# Reading a minibinder's interface with a Leptospira GDSL-like protein

The target, a GDSL-like protein from Leptospira: MVQEFPGAVNRGIGGDLTETLLERIEEDVLSLNPKVIVLEIGGNDLIQGKCLHITETNLNRILEKIPKFNPNIKIVILGIPPVRNQTVNRVSPVLNLTWISIIRPYKNVEFLDGWQFLREKDRPVLDSEFWPGQDKIHVNEKAYRAWIHKLKPILLPYL

The starting binder, 87 residues long: QLKYDEEYIAKFARLFSSKNAKQVEIFFENFIEYLKEKGEKADKSDLKSVEKMVELAKEGKLNEVRKIFLENPDLQELIIDYGRKLI

The site is largely helical. The target's P93, V94, L97, I100 and W115 offer a hydrophobic surface, bordered by polar residues including Q86, R90, D113 and R119. The binder meets it mainly through helix 2, assisted by helices 1 and 5.

None of these binders has been made or tested, so structures and binding effects alike are predictions. Every substitution is in the binder, and each variant is compared with its parent, the best design so far.

## Helix 2 and the loop before it

Are S17A and K22T together likely to harm binding? No, they are predicted to help, and both are kept. Position 17 has no steady target contact either way. K22 rests against the target's Q116, whereas the shorter T22 also hydrogen-bonds to it and touches W115. The binder's N20 gains a hydrogen bond to the target's D113, and E25 a salt bridge to the target's R119. Neither substitution can be credited alone.

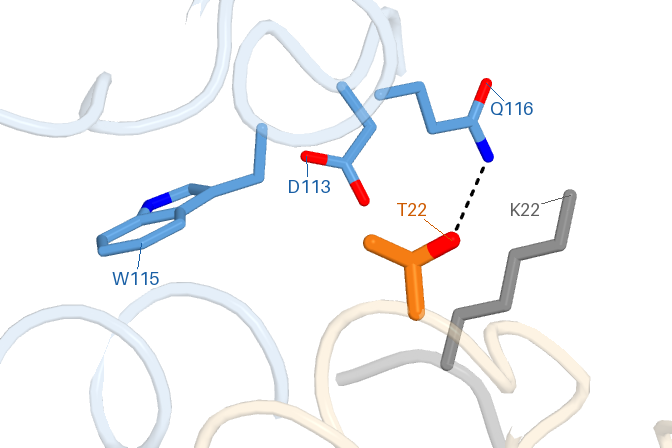
K22T near the target's D113, W115 and Q116, with the old side chain gray, the new one orange and target residues blue. Here and below, any dashes link polar atoms that lie close in one sampled model; only those that persist from model to model count as bonds in the text.

Do V24M and Y82Q strengthen or weaken the complex? They are predicted to weaken it. In the parent, V24 lies against the target's L97 and Y82 grazes the target's R90. The variant cannot be placed reliably on the target, so its contacts offer no explanation.

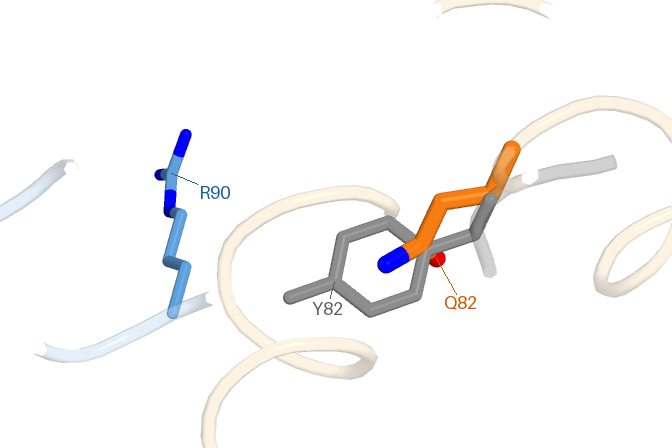
Y82Q and the target's R90, with the variant overlaid on the parent's pose.

Is it true that N20H would impair recognition? No, predicted recognition stays about steady, and the parent remains. Histidine keeps this loop position's contact with the target's I100 but loses the hydrogen bond to D113, apparently at little cost.

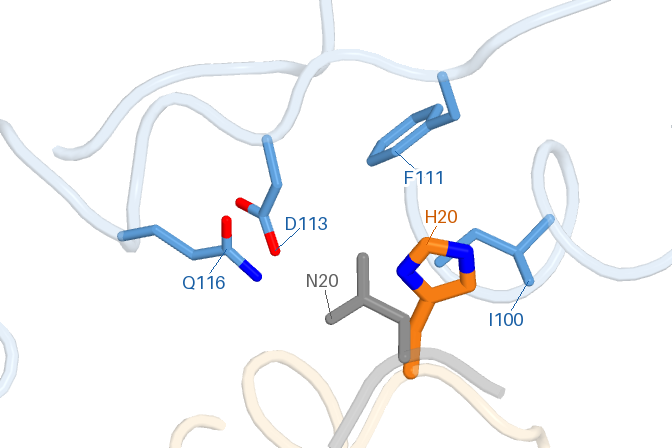
N20H near the target's I100, F111, D113 and Q116.

Are Q23L and E29Q likely to be harmful? No, the pair is predicted to be neutral and is not kept. Leucine gives up glutamine's hydrogen bonds to the target's N96 and D113 but adds contact with P93. Q29 loses the salt bridge to the target's R119. Extra hydrophobic packing may offset the polar losses.

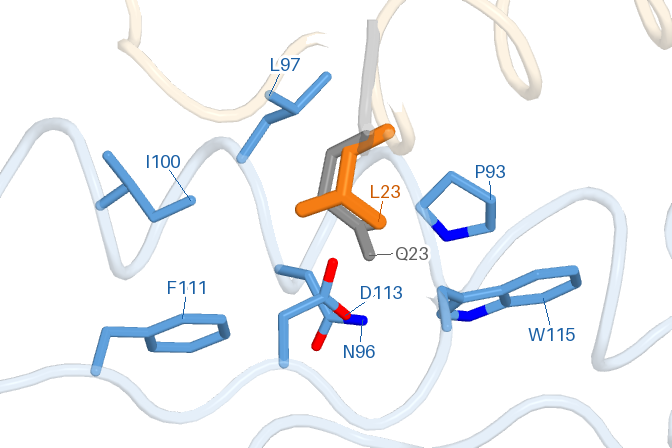
Q23L among the target's P93, N96, L97, I100, F111, D113 and W115.

Does E29P strengthen or weaken the complex? It greatly weakens the modelled complex. E29 pairs with the target's R119 and touches P124, while the variant has no dependable pose. Since the variant with Q29 tolerates losing that salt bridge, the likelier cause is proline, which lacks a backbone amide hydrogen, disrupting helix 2.

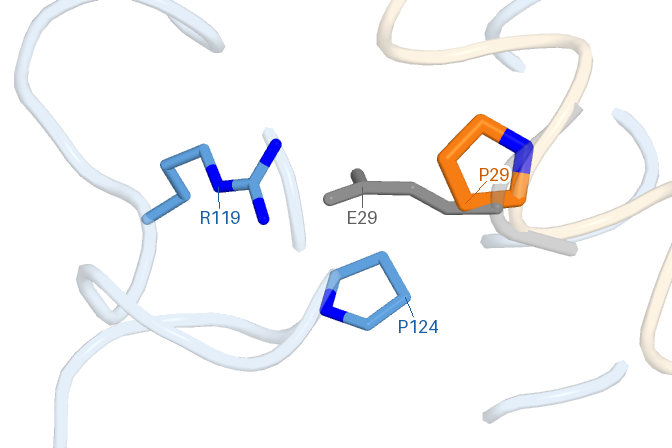
E29P beside the target's R119 and P124.

Would S18V impair recognition? No, recognition is predicted to improve, and V18 joins the parent. Serine in this loop only brushes the target's L97, I100 and R104. Valine settles against L97, I100 and S101, probably covering the hydrophobic patch better than a small polar side chain can.

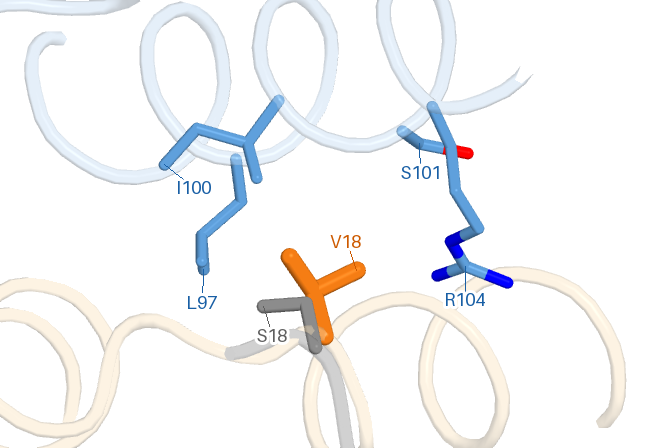
S18V near the target's L97, I100, S101 and R104.

Is I26L likely to harm binding? Yes, harm is predicted, and I26 stays. Both isomers touch the target's P93 and W115, and leucine adds P124. However, the binder's V18 and V24 lose the target's L97, and E25 loses its salt bridge. The different branching may alter how helix 2 sits.

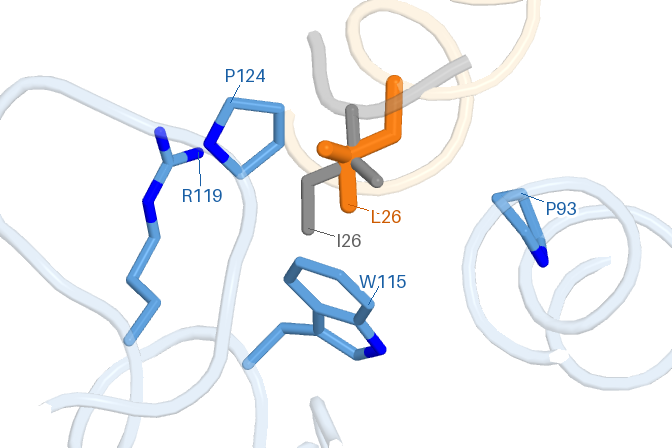
I26L among the target's P93, W115, R119 and P124.

## Around the target's R90, R119 and D113

Does E37P strengthen or weaken the complex? The prediction is a far weaker complex. E37, on helix 2, hydrogen-bonds to the target's Q86 and forms a salt bridge with R90. Proline does neither and may distort the helix too, since the binder's distant N20 also loses its hydrogen bond to the target's D113.

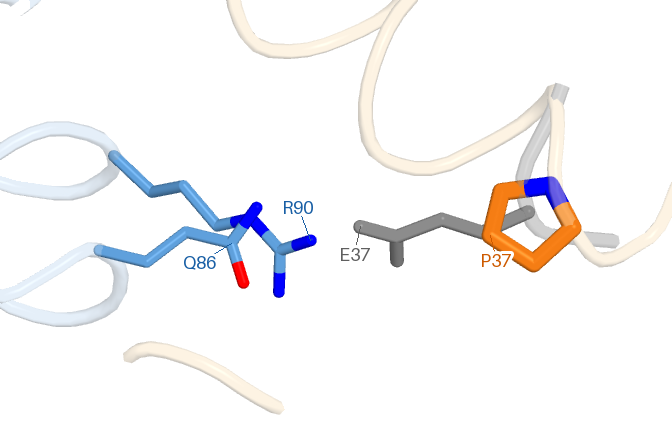
E37P beside the target's Q86 and R90.

Is it true that E33S with Y82D would impair recognition? Yes, predicted recognition suffers badly. Serine retains little of E33's contact with the target's P124. D82, on helix 5, adds a salt bridge to the target's R90, where tyrosine only makes contact. Yet the pose shifts, and the binder's N20 and T22 lose contacts with the target's D113, W115 and Q116. One new charge pair apparently cannot compensate.

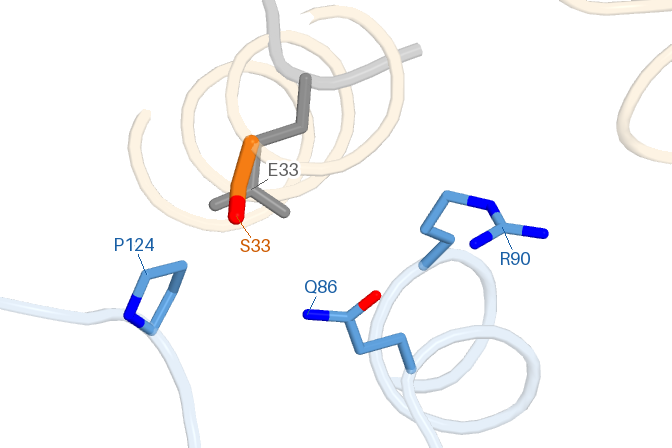
E33S near the target's Q86, R90 and P124.

Are N20H and D81S together likely to be harmful? No, a benefit is predicted, and both are carried forward. H20 keeps asparagine's contact with the target's I100 and its hydrogen bond to D113, and now also lies against D113. Position 81 has no steady target contact either way. N20H alone is neutral on the earlier parent, so the gain could involve S81, the neighboring V18 or the combination.

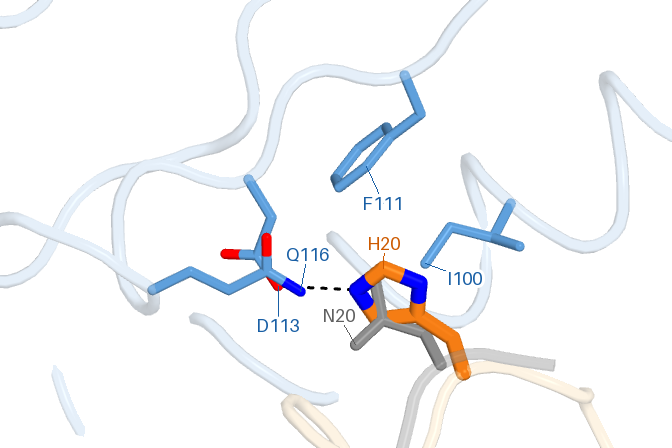
N20H beside the target's I100, F111, D113 and Q116.

Do E25K and E37P strengthen or weaken the complex? They are expected to weaken it sharply. K25 replaces a salt bridge to the target's R119 with a nearby positive charge, and P37 again forfeits the bonds to the target's Q86 and R90. Repulsion is plausible, but E37P already causes a large predicted loss alone, so lysine's share is unknown.

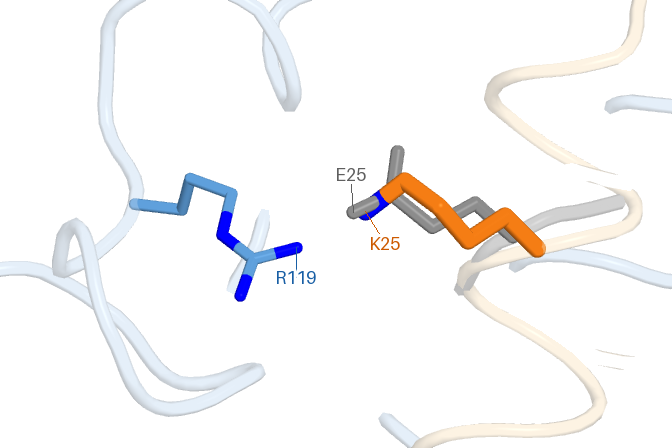
E25K beside the target's R119.

Would Q23N with E29H impair recognition? Yes, severely, in the prediction. The shorter N23 still hydrogen-bonds to the target's N96 and D113, while H29 keeps contact with the target's P124 but loses the R119 salt bridge. The binder's H20 and T22 also lose their hydrogen bonds to the target. Those losses may matter, though neither substitution is isolated.

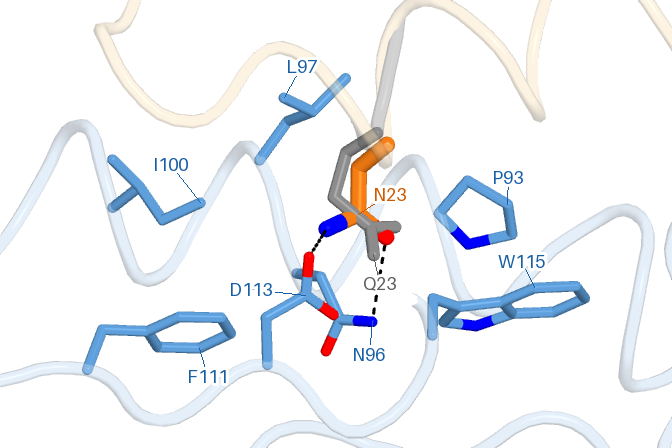
Q23N among the target's P93, N96, L97, I100, F111, D113 and W115.

Are E33W and Y82D likely to harm binding? Yes, the predicted harm is large. Tryptophan reaches the target's Q86 and R123 as well as P124, and D82 again pairs with the target's R90, but the binder's T22 lets go of the target's Q116. Both variants carrying Y82D fare poorly, which casts suspicion on it, although both also replace E33.

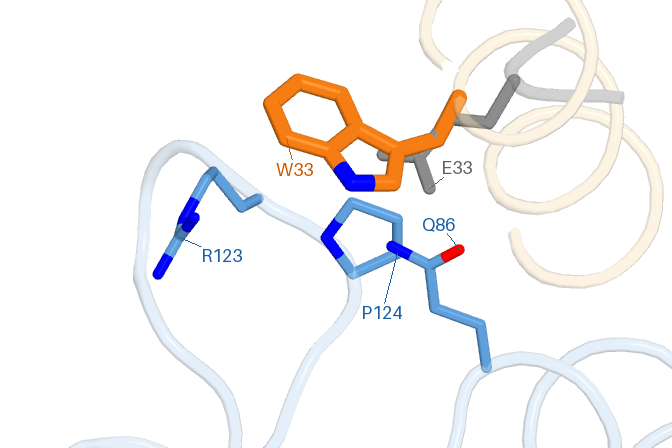
E33W near the target's Q86, R123 and P124.

Do F12M and H20W strengthen or weaken the complex? They are predicted to weaken it greatly. M12, on helix 1, loses phenylalanine's faint contact with the target's V94. W20 keeps the target's I100 but loses D113, and the binder's V18 comes away from the target's L97 and I100. Tryptophan may crowd the loop, or methionine may alter the binder's own packing.

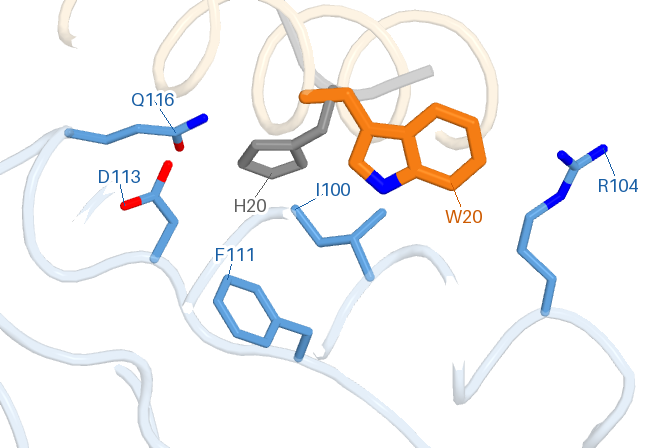
H20W near the target's I100, R104, F111, D113 and Q116.

## The periphery and the far end of helix 2

Is it true that D43S would impair recognition? No, the prediction is about unchanged, and the parent stays. Neither residue at this loop position touches the target steadily. The binder's E37 loses its hydrogen bond to the target's Q86, with no evident penalty.

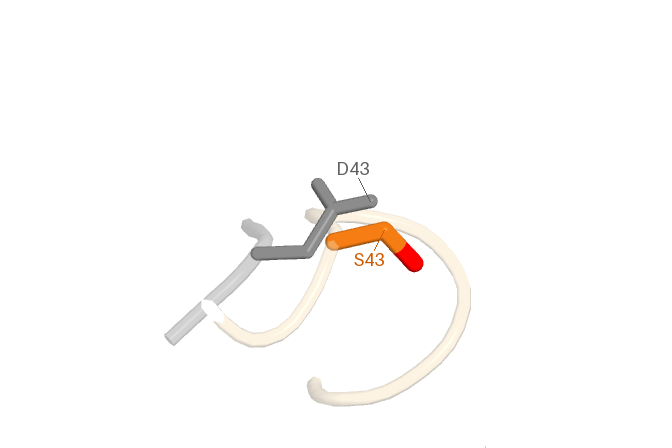
D43S, with no target residue close enough to draw.

Is E37S likely to be harmful? Yes, it is predicted to harm binding and is dropped. Short, uncharged serine loses both of glutamate's links to the target's Q86 and R90. This suggests the side chain itself matters, with proline's larger penalty perhaps reflecting added backbone strain.

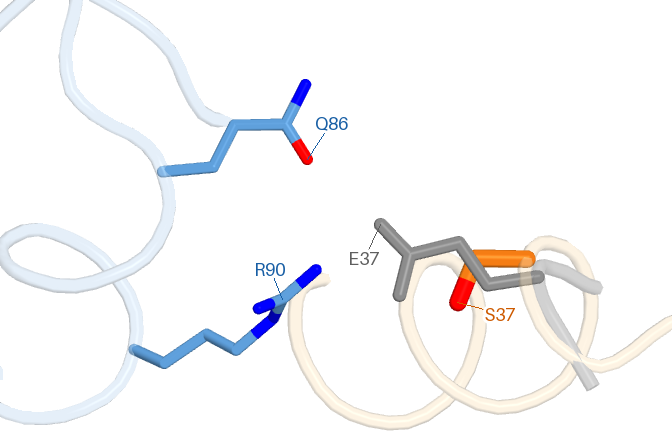
E37S beside the target's Q86 and R90.

Does Q1H strengthen or weaken the complex? It strengthens the modelled complex and is kept. Neither residue at the binder's N-terminus makes a steady target contact, so the contacts do not explain the gain.

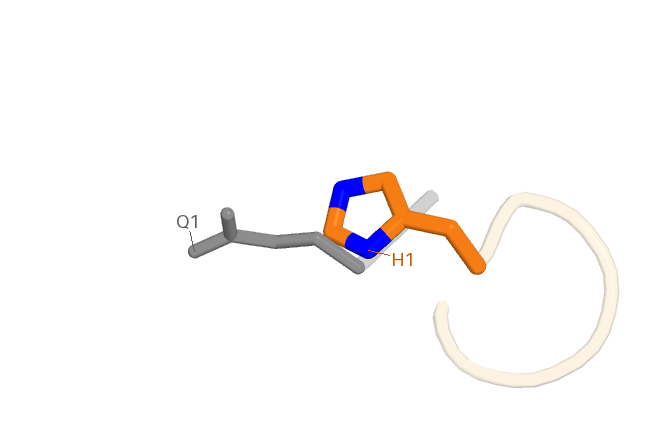
Q1H, with no target residue near enough to show.

Would Y34W impair recognition? Yes, predicted recognition declines, and Y34 stays. Both rings lie against the target's R90, and the binder's V18 even gains contact with the target's S101. The larger ring may fit less well, but the contacts show no clear cause.

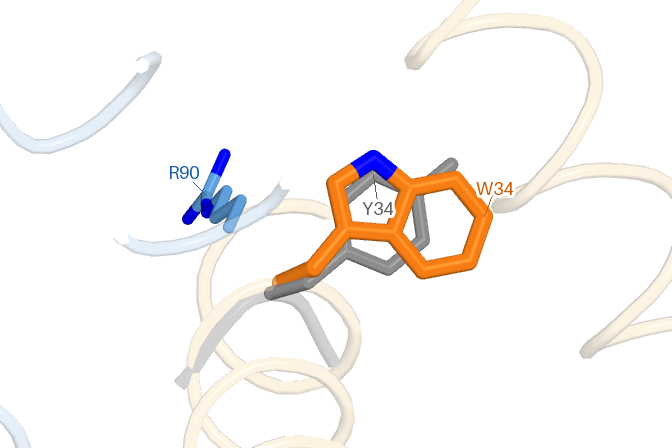
Y34W beside the target's R90.

## What this target wants

The best design carries Q1H, S17A, S18V, N20H, K22T and D81S. It has a confidently modelled interface and is predicted to bind far better than the starting binder.

Its sequence is: HLKYDEEYIAKFARLFAVKHATQVEIFFENFIEYLKEKGEKADKSDLKSVEKMVELAKEGKLNEVRKIFLENPDLQELIISYGRKLI

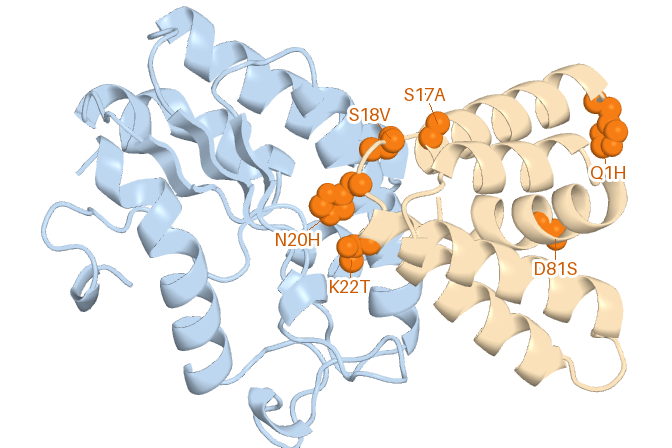
The final complex, with the target pale blue, the binder pale orange and side chains that differ from the start as orange spheres.

The predictions favor hydrophobic cover for the target's central patch: the binder's L15, V18 and V24 on L97, and I26 and F27 on P93. Valine is preferred to serine at 18, and isoleucine to leucine at 26. Alongside, the binder's H20, T22 and Q23 hydrogen-bond to the target's D113, Q116 and N96, although a variant with leucine at 23 is tolerated.

The target's arginines are met by glutamates, E25 and E29 at R119 and E37 at R90. Support is clearest for E37, while the charge at 29 can be lost in at least one combination. The binder's Y34 and Y82 also lie against the target's R90, with tyrosine favored over tryptophan at 34.

The predictions argue against proline in helix 2 and, less certainly because they come with other substitutions, against lysine at 25, tryptophan at 20 or 33, and aspartate at 82. A new local contact is no assurance of better predicted binding, especially when contacts elsewhere are lost.